A phenylalanine on a strand of the target, a DnaA N-terminal domain-containing protein from Clostridium carboxidivorans, lay at the heart of a binding site bordered by helices and loops. The binder was a 65-residue, two-helix minibinder. All structures and outcomes described here were computed, and none was measured.

Target sequence: MIFETEYESTIKSINKSVLNSLKDKYNNITISNWLFYIENSFLDQYNDLVISVPNDIIRMTIKDGFADTIEKLYRDKIKFDKLIIFIDPIYEEKVEEFLTAKEVRNISAKTSVDEMVDKRLQDINESIKRAANNGENETCLFLTTQNKKDKEIYDRINKYLNNKGYTLRYSIELGVLQISW

Starting binder: SEEERQAELKRLKKLAQDAKNIYENFKEQKKQSSSSEDIKELQKNIEYIEDIASDIFEKFMEIKQ

The two are predicted to dock like this:
């Protein structure tokens, strides 16, 4: 067991208490995907409360959607100057997993262009329905084109959706497809 | 400046990759979930990321023009 200061033990207890209070307000999907990062929050040398997150999507989501609630819960329990949401480099260190030749062959054998096109069209149809149900006239999805197989999939999707009356705009650099009607 | 323009394009590409990873994770969670309440919440999160993708797309295309 690693020795911890009394102060560090207190903040860990407070983090758990705040997270438990958030569990009373938000469903498990919200907690596990957006708010769980609170568990390891700490006070820094400037007496700021720091929440470490892996990227700017998470940071913006917490800041815009949850930060006021989080701050209120913490201020009931501990004094601090500012709430800071910090994009922590610790989340960027991943050991790249190298696939064996057998695993690569299994991937190749399981997927065909036809199956991948069908899967993508199902995803697109769901996205279109969601946007249309919200009264919108466009939607965006992620679609990567990095090799000849990916380009064939895109070309078939583009042809199919154009024939159905949709307008497509695609950024290969972003891997984002915009579909409008 | 051109340097600021290229830095913003690079930032938007990173943002799109991070959003894509989160989007795919939500879709996987939705596929594995049997709870209608969880599926409904995952749907909201998928829509949210689709909105973010749209914002990134428009900003990127504006700068590229």
């Amino acid at each position: 067991m690693i020795f911890e200061t009394e102060y560090e033990s207190t903040i860990k207890s407070i983090n758990k208490s705040v997270l438990n209070s958030l569990k009373d307000k938000y469903n498990n999907i919200t907690i596990s995907n957006w708010l769980f990062y609170i568990e390891n929050s700490f006070l820094d040398q400037y007496n700021d409360l720091v929440i470490s997150v892996p990227n700017d999507i998470i940071r913006m989501t917490i800041k815009d959607g949850f930060a006021d609630t989080i701050e209120k819960l913490y201020r009931d329990k501990i004094k601090f100057d500012k709430l800071i949401i910090f994009i922590d480099p610790i989340y960027e260190e991943k050991v790249e997993e190298f696939l064996t030749a057998k695993e690569v062959r299994n991937i190749s054998a399981k997927t065909s262009v036809d199956e991948m096109v069908d899967k993508r069209l199902q995803d697109i149809n769901e996205s279109i329905k969601r946007a249309a149900n919200n009264g919108e006239n466009e939607t965006c999805l992620f679609l990567t084109t990095q090799n000849k197989k990916d380009k064939e999939i895109y070309d078939r999707i583009n042809k199919y959706l154009n024939n159905k009356g949709y307008t497509l705009r695609y950024s290969i650099e972003l891997g984002v497809l915009q579909i409008s009607w | 400046s051109e340097e600021e323009r290229q830095a913003e394009l690079k930032r938007l590409k990173k943002l799109a990759q991070d959003a894509k990873n989160i989007y795919e994770n939500f879709k996987e969670q939705k596929k594995q979930s049997s709870s209608s309440e969880d599926i409904k919440e995952l749907q909201k999160n998928i829509e949210y990321i689709e909105d973010i993708a749209s914002d990134i797309f428009e900003k990127f295309m504006e700068i590229k023009q």

Binder residues A19, K20, Y23, I49 and A53 initially surrounded that phenylalanine, target F142. Each trial altered the template, meaning the best design so far, and was compared with it. Changes always refer to binder residues.

## Trial 1

F26Y + F57L was predicted to destabilize the complex. Y26 kept the contacts with target N33 and W34. The smaller L57 retained target V176 and Q178 but no longer reached R169, Y170 or S171, and binder E50 lost its polar bonds to the target. Either change could have been responsible, and the starting design remained the template.

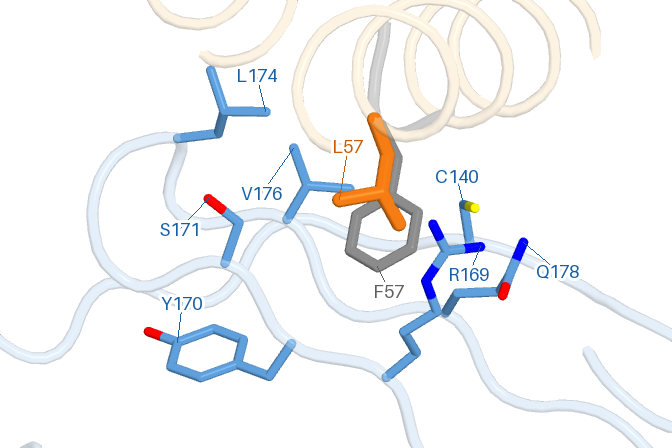
F57L near target R169, Y170, S171, V176 and Q178, with the old side chain gray, the new one orange and target residues blue. These views use one predicted model apiece and draw its polar contacts as dashes; the text counts only contacts that most of the models share.

## Trial 2

K13R + K20G was predicted to stabilize the complex and became the template. In helix 1, R13 turned a simple contact with target E173 into a salt bridge. G20 largely withdrew from target F142, while binder E24 paired with target R120. The new charge pairs may have helped, as may removing a lysine from beside an aromatic ring.

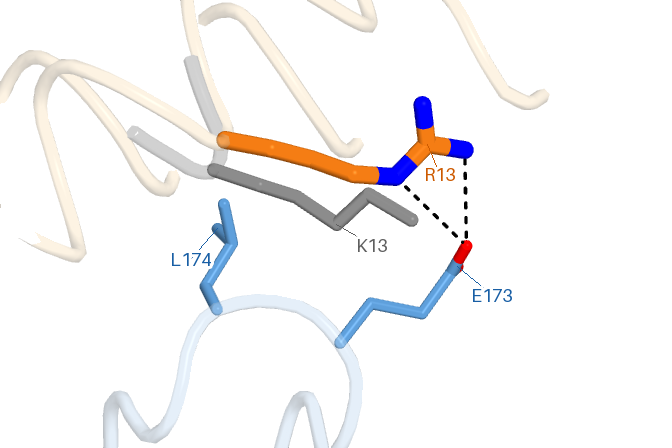
K13R beside target E173 and L174.

## Trial 3

Y23W + E47D gave a predicted gain in stability, and both changes were carried forward. Y23 had contacted only target F142, whereas the larger indole also reached L141 and D123. In helix 2, D47 stayed against target R130 and formed a salt bridge with it. Broader aromatic coverage and better charge pairing were both plausible contributors.

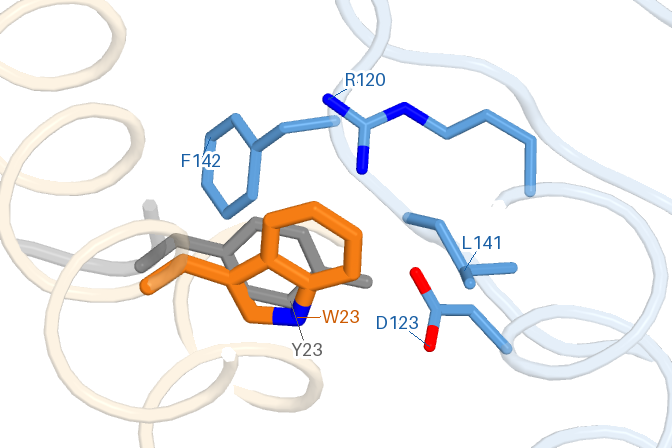
Y23W among target R120, D123, L141 and F142.

## Trial 4

With F26L + I56T, the complex was predicted to be less stable. F26 had rested against target N33 and W34, but leucine only grazed N33. T56 still met target L174, offering that hydrocarbon side chain a smaller, more polar partner. Both changes probably thinned the hydrophobic packing, and neither was kept.

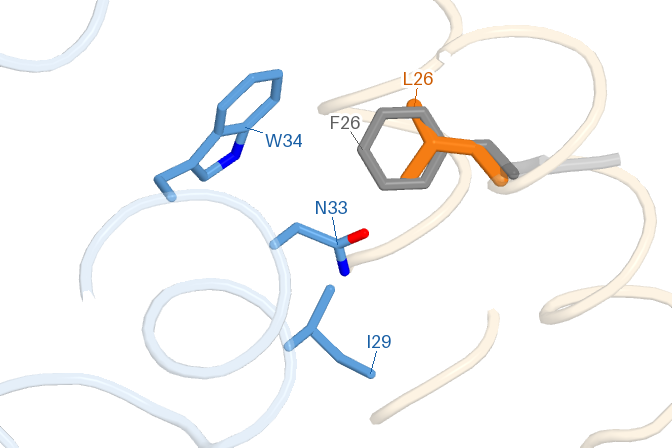
F26L near target I29, N33 and W34.

## Trial 5

R13I + F57I left predicted stability essentially unchanged, so the template stood. Binder I13 touched target E173 without a salt bridge. Binder I57 gave up target C140, R169 and S171, kept V176 and Q178, and gained L174. Neither the arginine nor the ring appeared indispensable, although opposing effects could have cancelled.

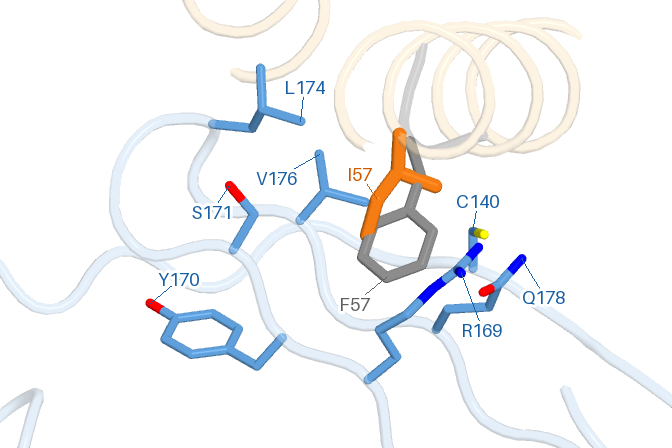
F57I near target C140, R169, S171, L174, V176 and Q178.

## Trial 6

K30P + M61V was predicted to destabilize the complex and was discarded. Proline removed the salt bridge from K30 to target E126 and, lacking a backbone amide hydrogen, may have strained helix 1. M61 had only brushed target R169, Y170 and S171, and valine brushed R169 alone.

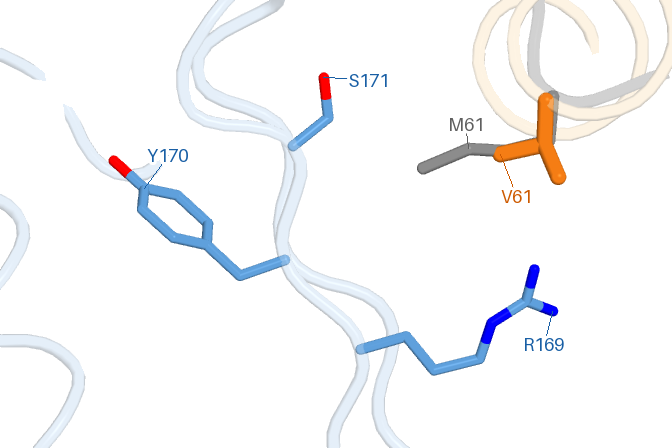
M61V near target R169, Y170 and S171.

## Trial 7

Predicted stability fell with D18H + K27Y, and the template was retained. H18 contacted target N55 as the aspartate had. Y27 exchanged the lysine's salt bridges to target D123 and E126 for a hydrogen bond to R130. Leaving those acids without this positive partner was a likely cost.

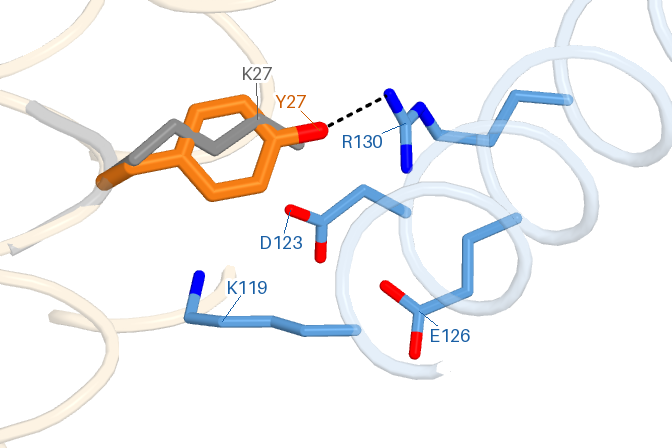
K27Y near target D123, E126 and R130.

## Trial 8

L12G + E50T was set aside because it was predicted to destabilize the complex. E50 had formed a hydrogen bond with target S127 and a salt bridge with R130, whereas the short, neutral threonine lay against C140 instead. Position 12 scarcely met target L174 in either form, but glycine may have loosened the helix.

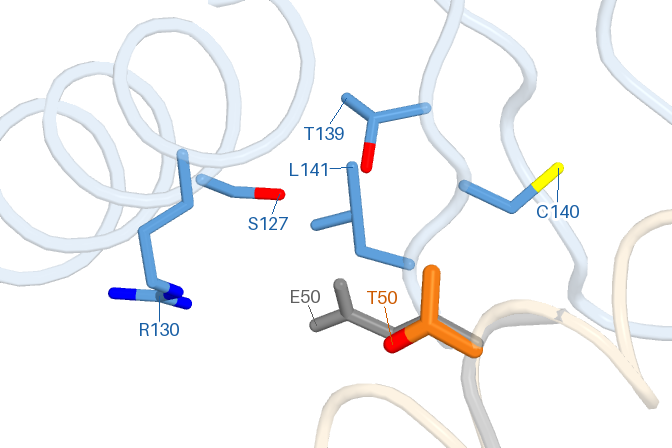
E50T near target S127, R130 and C140.

## Trial 9

W23F + I49H was predicted to destabilize the complex severely and was not adopted. F23 kept target F142 but lost L141 and D123. The more polar H49 contacted target W34 in place of F142. Together, the changes appeared to erode the hydrophobic cover around the central phenylalanine from both helices.

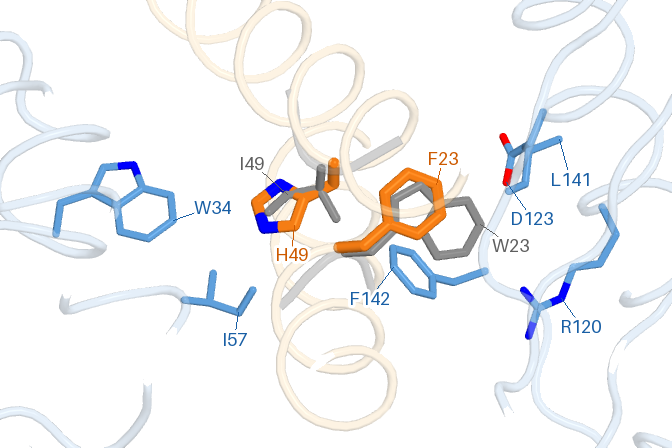
W23F + I49H near target W34, D123, L141 and F142.

## Trial 10

A large predicted loss of stability followed G20M + F26Y, leaving the template in place. M20 reached target F142 and T144, which glycine had largely left free, while Y26 preserved the contacts with N33 and W34. Binder E24 lost its salt bridge to target R120. Crowding at position 20 or a poorly accommodated hydroxyl at 26 could have outweighed the added packing.

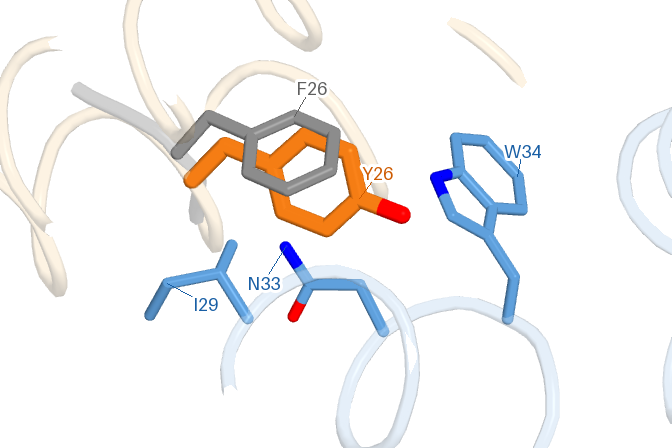
F26Y beside target I29, N33 and W34.

## Trial 11

D38F + I56M was predicted to make the complex much less stable, and it was dropped. F38 met target I29, as the aspartate had. M56 contacted target F142 rather than L174, and binder K27 lost its salt bridge to target E126. The flexible methionine may have fitted less snugly than isoleucine, though its effect was not isolated.

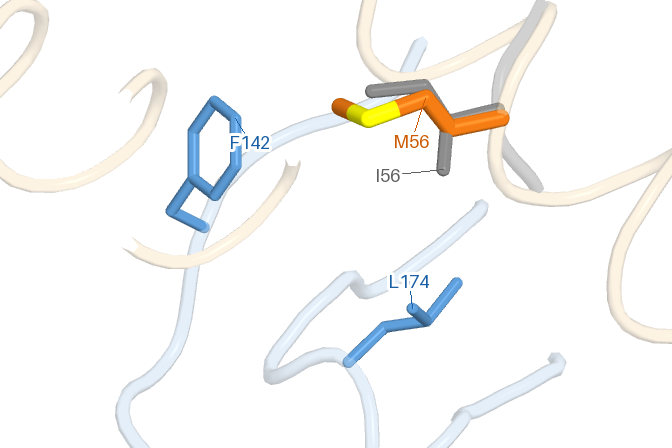
I56M near target F142 and L174.

## Trial 12

A16N + S54I was rejected as strongly destabilizing in the prediction. A16 had lain against target L174 and S54 against C140. The variant could not be placed reliably on the target, so its contacts were unknown. One or both sites may have lacked room for a larger side chain.

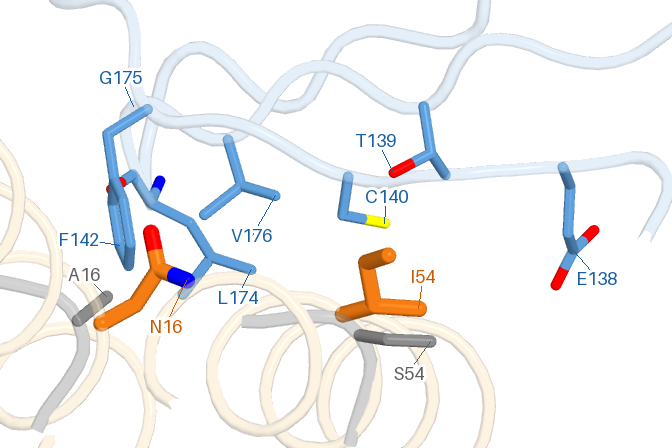
A16N + S54I laid onto the template's pose, near target C140, F142 and L174.

## Trial 13

K31E + E58D was predicted to stabilize the complex, and this variant became the template. K31 had made no lasting target contact, but the charge reversal gave E31 a salt bridge with target K119. D58 remained near the like-charged target E138. The new charge pair was the more evident explanation, although the shorter acid may also have contributed.

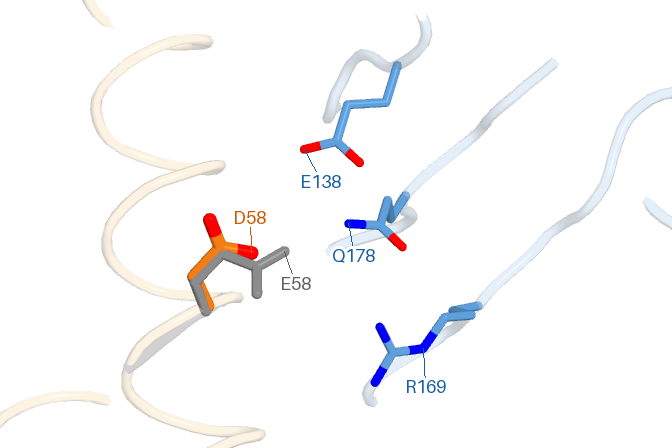
E58D near target E138, R169 and Q178.

## Trial 14

For E31Q + I52V, the predicted destabilization was large, and the template was unchanged. Neutral Q31 lost the salt bridge to target K119. V52, one carbon smaller than isoleucine, nearly lost touch with target I57. Each conservative change thus removed an interaction, which may explain their joint cost.

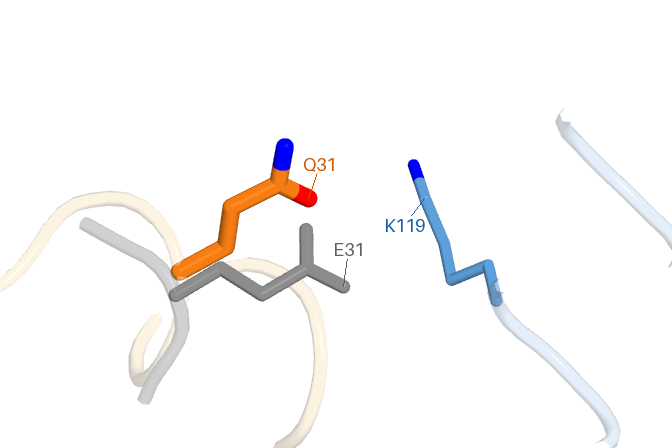
E31Q beside target K119.

## Trial 15

F26Y + L42Y was predicted to destabilize the complex markedly and was not retained. Y26 still met target N33 and W34, and Y42 still met I29. However, binder Q29 and N45 lost their hydrogen bonds to target N33 and W34, respectively, suggesting that the bulkier side chains disturbed the local fit.

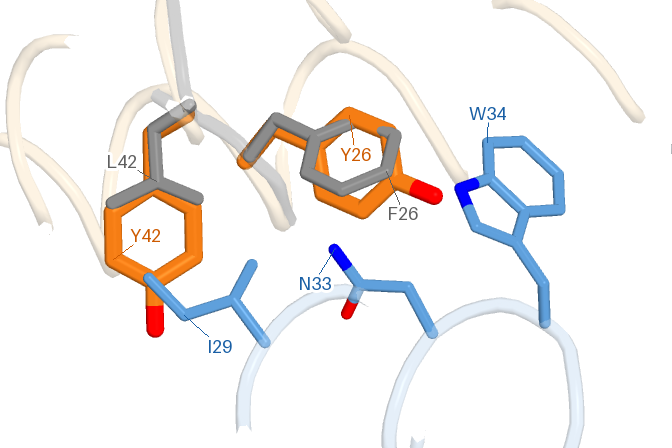
F26Y + L42Y near target I29, N33 and W34.

## Trial 16

L42K + D51E sharply lowered predicted stability and was discarded. K42 stayed against target I29 but brought a charge to a hydrophobic contact. E51, despite keeping its charge, lost the salt bridge that D51 had made with target R130, suggesting that side-chain length mattered there.

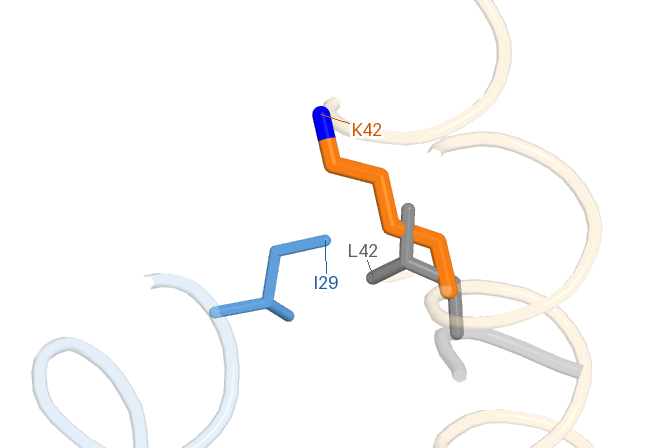
L42K beside target I29.

## Final design

The best design came from trial 13 and carried K13R + K20G + Y23W + K31E + E47D + E58D. Its complex was predicted to be much more stable than the starting one, with a confidently modelled interface.

Final binder: SEEERQAELKRLRKLAQDAGNIWENFKEQKEQSSSSEDIKELQKNIDYIEDIASDIFDKFMEIKQ

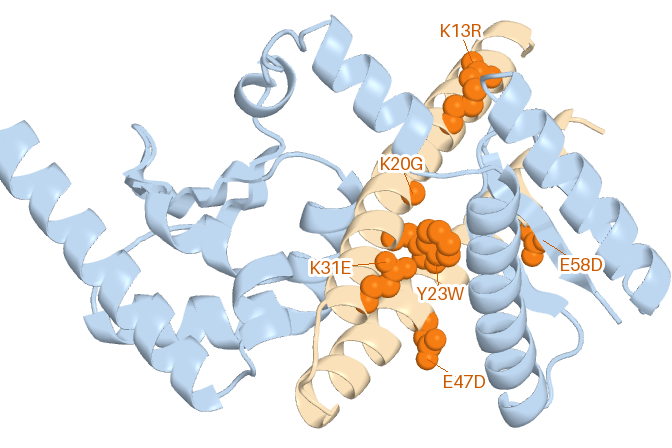
The final complex, with the target pale blue, the binder pale orange and side chains that differ from the start as orange spheres.

## What the target wants

Because changes came in pairs, preferences at single positions remained inferences. The predictions favored a hydrophobic core, with binder W23 and I49 around target F142, F26 against W34, and L42, I52 and I56 against target I29, I57 and L174, respectively. Small residues appeared to suit binder positions 16, 20 and 54. Binder F57 spanned the target's strands, although isoleucine was tolerated there alongside R13I.

Around this core, the predictions favored complementary charge: binder K27 and K30 for the target's D123 and E126 patch, R13 for E173, E24 for R120, E31 for K119, and D47, E50 and D51 for R130. They argued against shrinking the core or adding polarity to it, enlarging the small residues, neutralizing the charges at 27, 31 or 50, and placing proline in helix 1. Every variant with tyrosine at position 26 was also predicted to be less stable.